The target was an FHA domain-containing protein from Geodermatophilaceae.

Target sequence: MDQLTGVLVRGRRPPLGLVVLDTGSTFVLDDDYLLGRDPENDPEVREGRLRPLRLDDNSGTMSRAHLEIRLQGWDVAVVDRGSANGTYVAAPGQQGWSAVVPQQPFVLGAGTQVGIGRRTFTFESPHGRL

Starting nanobody, numbered sequentially along the chain: QVQLVESGGGSVQPGESLRLSCQASGRISRILATAWYRQAPGKQRELVARILANGVTTYGDSAWGRFTISRDNTRNTVYLQMTSLNVEDTAVYYCNGVVILLGSSGPPEFYWGRGTQVTVSS

Predicted structure:
């Protein structure tokens, strides 16, 4: 069961959208996150700059600290932390997936699918025209 | 099904060069990324170099200034040119490919080769 109240941080800003996981679970984007198989010991998490979001990964294809999700003004961006298998994106209505450049911010459009190992999520925006 | 086959490994003396090749074959629609990893005895597997479909390259710390990754798209082959080799470069070198299979809309699939041994000894 996704624990929205356990994941929901009492953020200082309105959410910029939702993450819809491949499992169907959702969570709101109201802060900066570090996604991975075991992100809690990452220095940025310990120092409080990123909130951890642990995703189960039975396949072993996701890195412990794989992907940052960052709120940059009104934009939502992802940053691959130099993951072992990389991070991949597919925009809605576009054919094909592409790799993001590691450690370089990639701004997500509404409806973009993001692959981290064999796990995926979709970014949904409350402002569909963004 | 996709197969990655490494070649070009061998034994060399310190200071010498080797060129590794990774050839991809099978039911491939597109290769999104190809990477070289290595694993020395008693160590964890580590990234050596990666090249993305758009040509962007990334290098691990072990490759700093000495190794070059390149690609021949017409042959689905990726190369790792290694220069100034030293004993610490002794390892099994693995090719990793991130692939969209023929007939698939995604998400990508991940493949590993069996590896090729590089041994640097005086």

Every structure and effect on binding described here was computed, and none was measured in an experiment.

## Variant 1: Leu32 to Asp

Mutating the binder's Leu32 to Asp, in CDR1, was strongly disfavored by the calculation relative to the starting design, which served as the reference. The leucine had rested against the target's Tyr88 and Trp97, whereas the variant could not be docked with confidence. Burying a charge against aromatic rings means stripping away its water, probably with nothing gained in return.

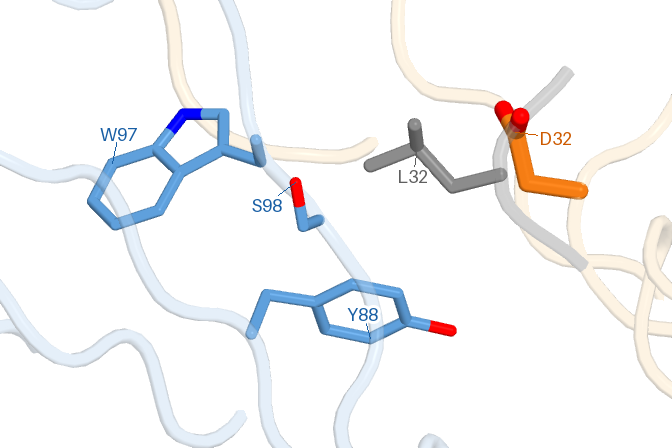
Leu32 to Asp near target Tyr88, Trp97 and Ser98, with the old side chain gray, the new one orange and target residues blue. The close-ups each come from a single predicted structure, whose polar contacts are dashed; a bond that most other predictions lack is treated as absent in the text.

## Variant 2: Ala33 to Leu

The calculation also strongly disfavored Ala33 to Leu, at the next CDR1 position. The alanine had only grazed target Tyr88, and with leucine no reliable complex emerged. A faint contact need not mean spare room, and the larger side chain may simply not have fitted.

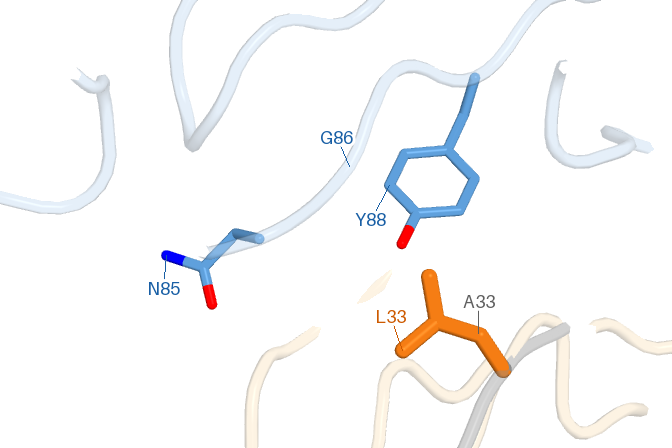
Ala33 to Leu, laid onto the earlier design's pose, with target Asn85, Gly86 and Tyr88.

## Variant 3: Glu109 to Pro

Glu109 to Pro, in CDR3, was heavily disfavored. The glutamate had formed a salt bridge with target Arg118, and the variant's placement was uncertain. Proline both removes the charge and restricts the backbone, so this result alone could not separate the two effects.

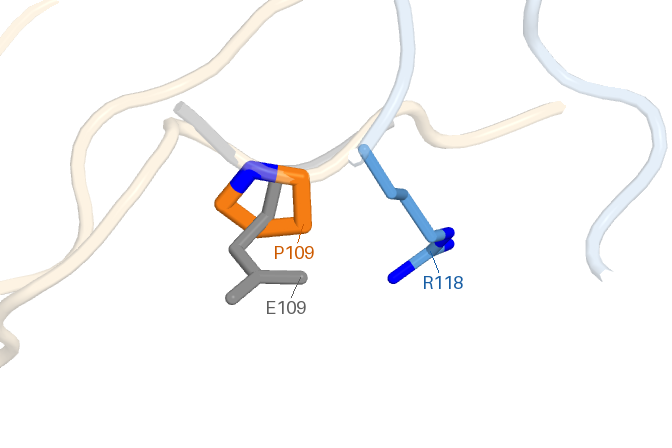
Glu109 to Pro, laid onto the earlier design's pose, with target Arg118.

## Variant 4: Leu32 to Val

Changing Leu32 to Val was strongly disfavored by the calculation. No dependable binding mode replaced the one in which leucine met target Tyr88 and Trp97. Valine is nonpolar but shorter, so hydrophobic character alone was evidently not enough.

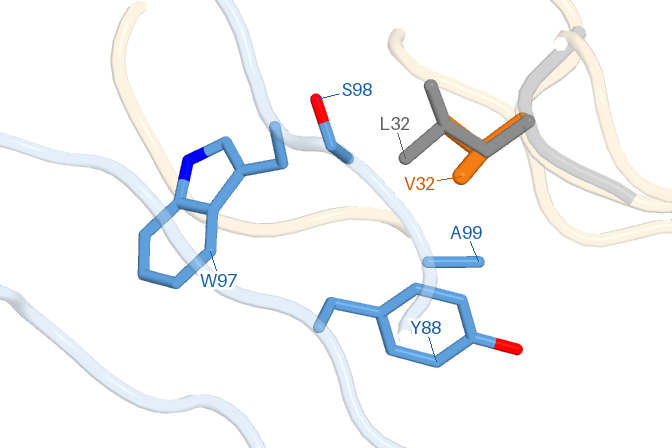
Leu32 to Val with target Tyr88, Trp97, Ser98 and Ala99.

## Variant 5: Leu32 to Ile

With Leu32 to Ile, the design was again strongly disfavored, and the modelled complex was unreliable. Isoleucine matches leucine in size but, like valine, branches next to the backbone. Taken together, the mutations here suggested that fitting against target Tyr88 and Trp97 depended on leucine's particular shape as well as its nonpolar surface.

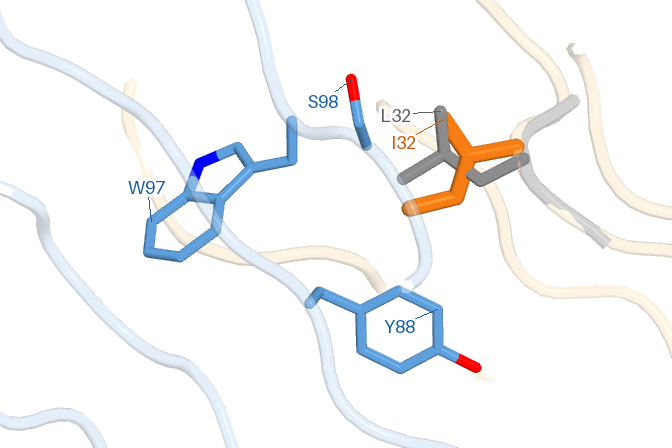
Leu32 to Ile with target Tyr88, Trp97 and Ser98.

## Variant 6: Phe110 to Thr

The calculation strongly disfavored Phe110 to Thr, in CDR3. The phenyl ring had lain against target Asn85, Tyr88, Gly117 and Arg118, and without it the binder had no well-defined position. A small, polar threonine probably could not cover so broad a patch.

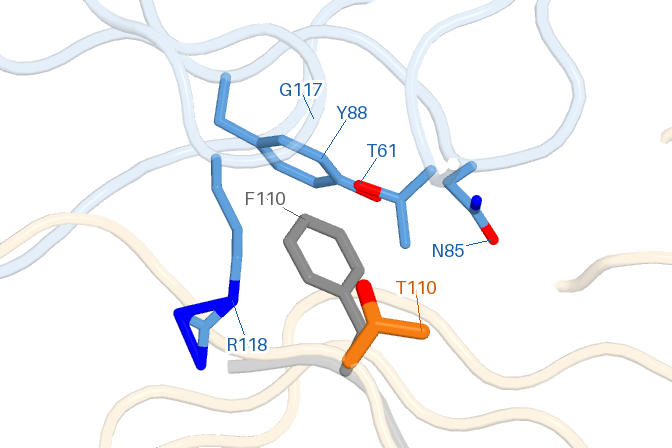
Phe110 to Thr with target Thr61, Asn85, Tyr88, Gly117 and Arg118.

## Variant 7: Glu109 to Gln

Glu109 to Gln was disfavored, though less severely than proline had been. The salt bridge to target Arg118 disappeared, and the glutamine made no lasting contact with the target. Because glutamine keeps nearly the same shape, this comparison pointed to the negative charge as the useful feature.

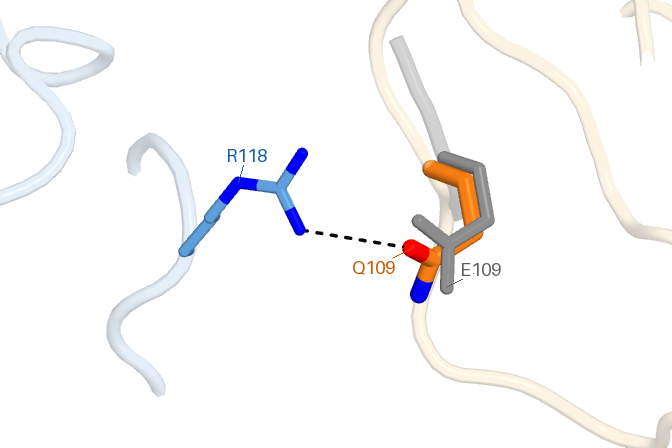
Glu109 to Gln with target Arg118.

## Variant 8: Ser105 to Ala

Ser105 to Ala, in CDR3, was essentially neutral in the calculation. Both residues hydrogen-bonded to target Trp97 through their own backbone, which likely explained why the hydroxyl was dispensable. Elsewhere, binder Tyr37 stopped packing against target Ala84. The mutation was not kept, and the starting design remained the reference.

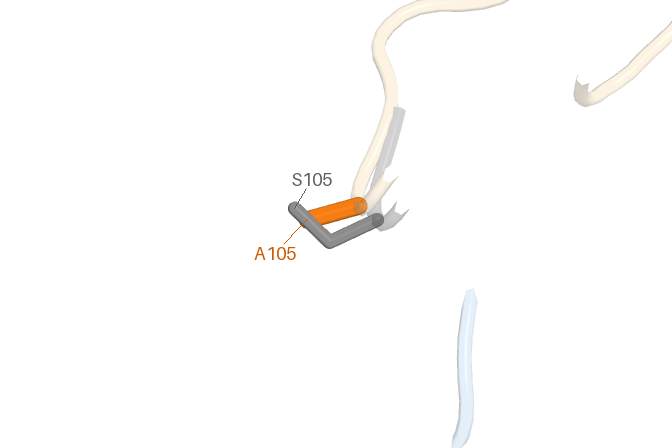
Ser105 to Ala, with no target residue near enough to be drawn.

## Variant 9: Ala33 to Ser

Ala33 to Ser was favored by the calculation. Where alanine had scarcely reached target Tyr88, serine packed against it, and binder Asn96 gained a hydrogen bond to target Asn85. The small added hydroxyl seemed to improve the fit where leucine's bulk had not been tolerated. This variant became the reference.

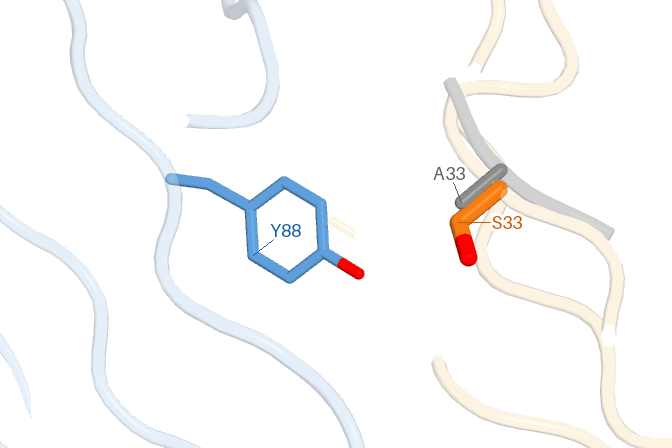
Ala33 to Ser with target Tyr88.

## Variant 10: Val56 to Arg

Val56 to Arg, in CDR2, was strongly disfavored against the new reference. Arginine kept valine's contact with target Val101 and added a hydrogen bond to target Gln104, while binder Tyr37 gained one to the backbone of target Ser83. However, binder Ser33 lost its packing on target Tyr88, and binder Pro107 came away from target Thr120. The long, charged side chain may have shifted the binder at a cost that the new bonds did not repay.

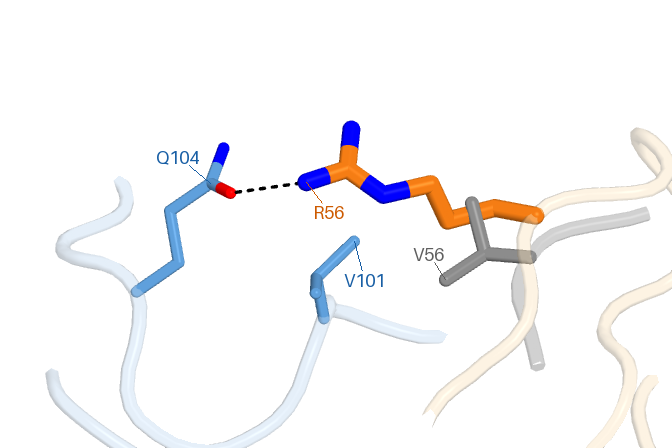
Val56 to Arg with target Val101 and Gln104.

## Variant 11: Val98 to Ile

The calculation strongly disfavored Val98 to Ile, in CDR3. Valine had sat against target Tyr88, but the isoleucine variant yielded no trustworthy complex. That a single extra carbon had such an effect suggested very little room beside the tyrosine.

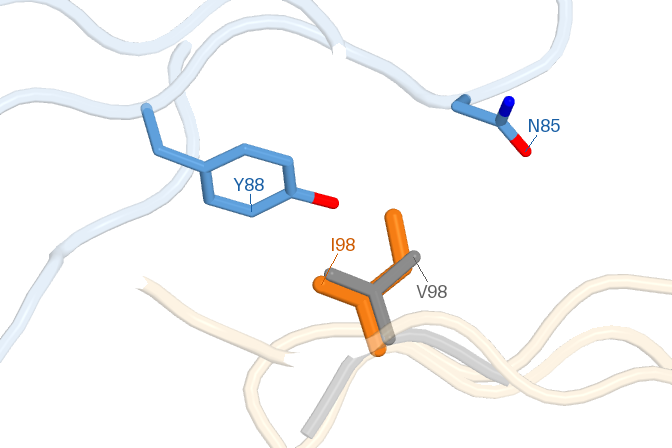
Val98 to Ile with target Asn85 and Tyr88.

## Variant 12: Ser33 to Asn

Replacing Ser33 with Asn was strongly disfavored. Serine had fitted against target Tyr88, whereas asparagine left the binding mode unresolved. Since polar asparagine and nonpolar leucine both fared badly, while alanine and serine were accommodated, size was the likeliest constraint.

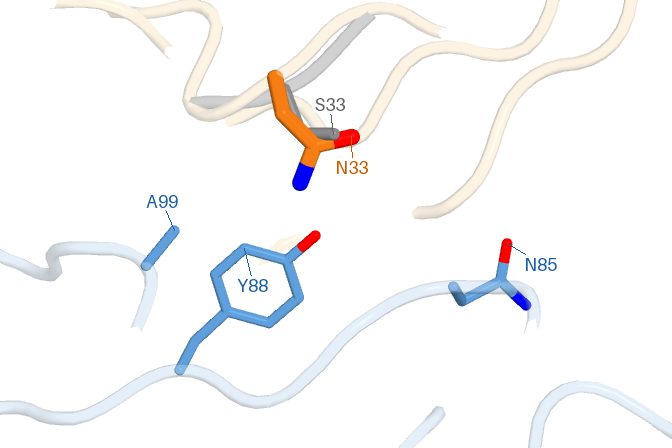
Ser33 to Asn, laid onto the earlier design's pose, with target Asn85, Tyr88 and Ala99.

## Variant 13: Phe110 to Leu

Phe110 to Leu was heavily disfavored by the calculation. In the reference, the ring contacted target Thr61, Asn85, Gly117 and Arg118. The variant docked differently, with leucine against target Gly96 and Trp97 instead. As with threonine, the original arrangement was not recovered, suggesting that it relied on a large, flat ring.

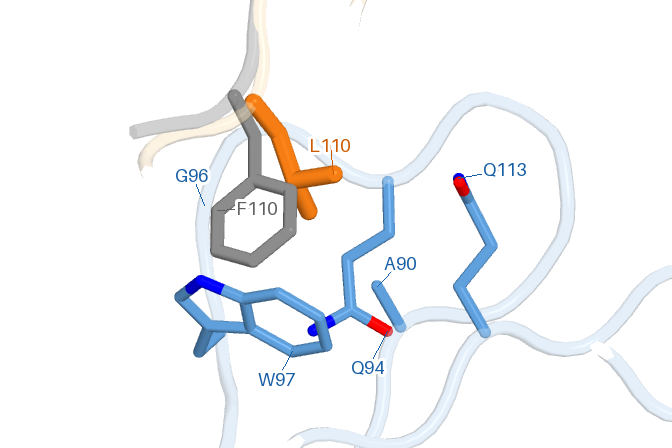
Phe110 to Leu, with the old binder laid onto the new pose, near target Ala90, Gln94, Gly96, Trp97 and Gln113.

## Variant 14: Thr58 to Val

The calculation favored Thr58 to Val, in CDR2. Threonine had only brushed target Pro102, whereas valine packed against it, and binder Tyr37 gained a hydrogen bond to the backbone of target Ser83. Exchanging a hydroxyl for a methyl preserves the shape and plausibly suited the nonpolar proline ring. This variant, carrying Ser33 and Val58, became the reference.

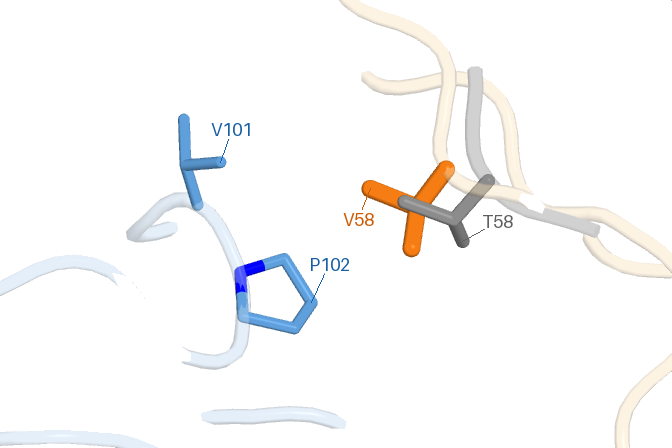
Thr58 to Val with target Val101 and Pro102.

## Variant 15: Asn96 to Leu

Asn96 to Leu, in the binder's CDR3, was strongly disfavored. The hydrogen bond to target Asn85 was lost, and leucine hardly reached that residue. Binder Ser33 traded its packing on target Tyr88 for a hydrogen bond, and binder Phe110 lost contact with target Thr61. Leucine resembles asparagine in outline but has no polar side-chain atoms, so the amide had probably helped hold this region in place.

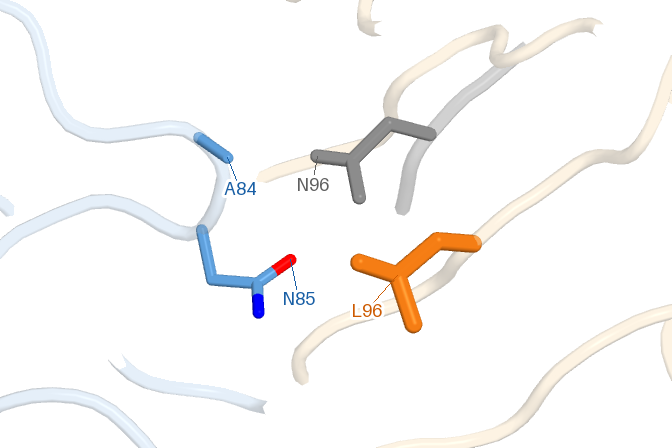
Asn96 to Leu with target Ala84 and Asn85.

## Variant 16: Val98 to Ala

Val98 to Ala was strongly favored by the calculation. Alanine still packed against target Tyr88, although binder Ile100 lost contact with target Trp97 and binder Phe110 with target Arg118. These contacts did not explain the gain. Given the opposite result with isoleucine, one reasonable inference was that even valine had crowded the tyrosine. This variant became the reference.

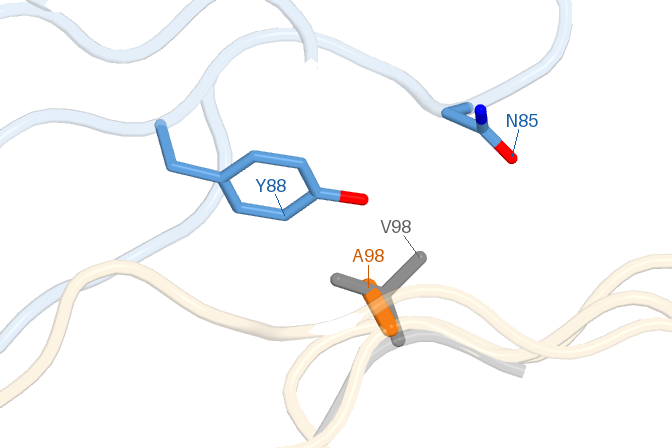
Val98 to Ala with target Asn85 and Tyr88.

## What the predictions favored

The best design combined Ala33 to Ser, Thr58 to Val and Val98 to Ala. It had a confidently modelled interface and was strongly favored over the starting nanobody.

Final sequence: QVQLVESGGGSVQPGESLRLSCQASGRISRILSTAWYRQAPGKQRELVARILANGVTVYGDSAWGRFTISRDNTRNTVYLQMTSLNVEDTAVYYCNGAVILLGSSGPPEFYWGRGTQVTVSS

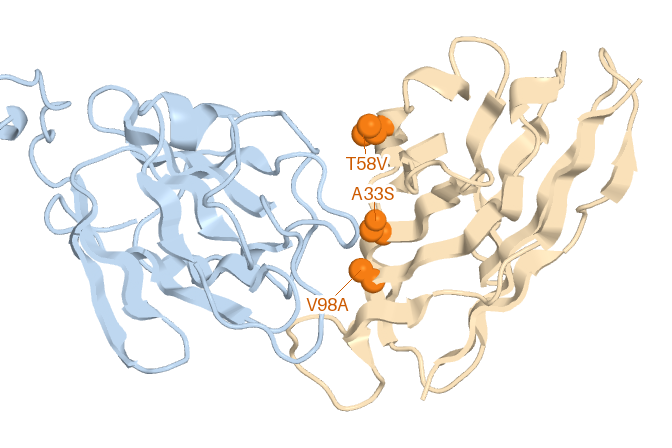
The whole final complex, with the target pale blue, the binder pale orange and side chains that differ from the start as orange spheres.

The modelled interface centered on target Tyr88, in a strand, and Trp97, in a loop. Here the predictions favored leucine at binder position 32 and small residues at 33 and 98, with serine and alanine respectively the best tried. Binder Pro107 and Pro108 added packing, and Arg30 hydrogen-bonded to the backbone of target Trp97, but these were never varied. Position 105 bonded through its backbone and accepted either serine or alanine.

Around target Asn85 and Arg118, the predictions favored a hydrogen-bonding amide at binder position 96, a negative charge at 109 and an aromatic ring at 110. Binder Tyr37 and Arg50, also unvaried, hydrogen-bonded to the target backbone around Ala84. Against target Val101 and Pro102, compact nonpolar valines were preferred at binder positions 56 and 58.

On these predictions, a binder should avoid extra bulk at 33 and 98, charge or branching next to the backbone at 32, and arginine at 56. It should also avoid giving up the amide at 96, the charge at 109 or the ring at 110.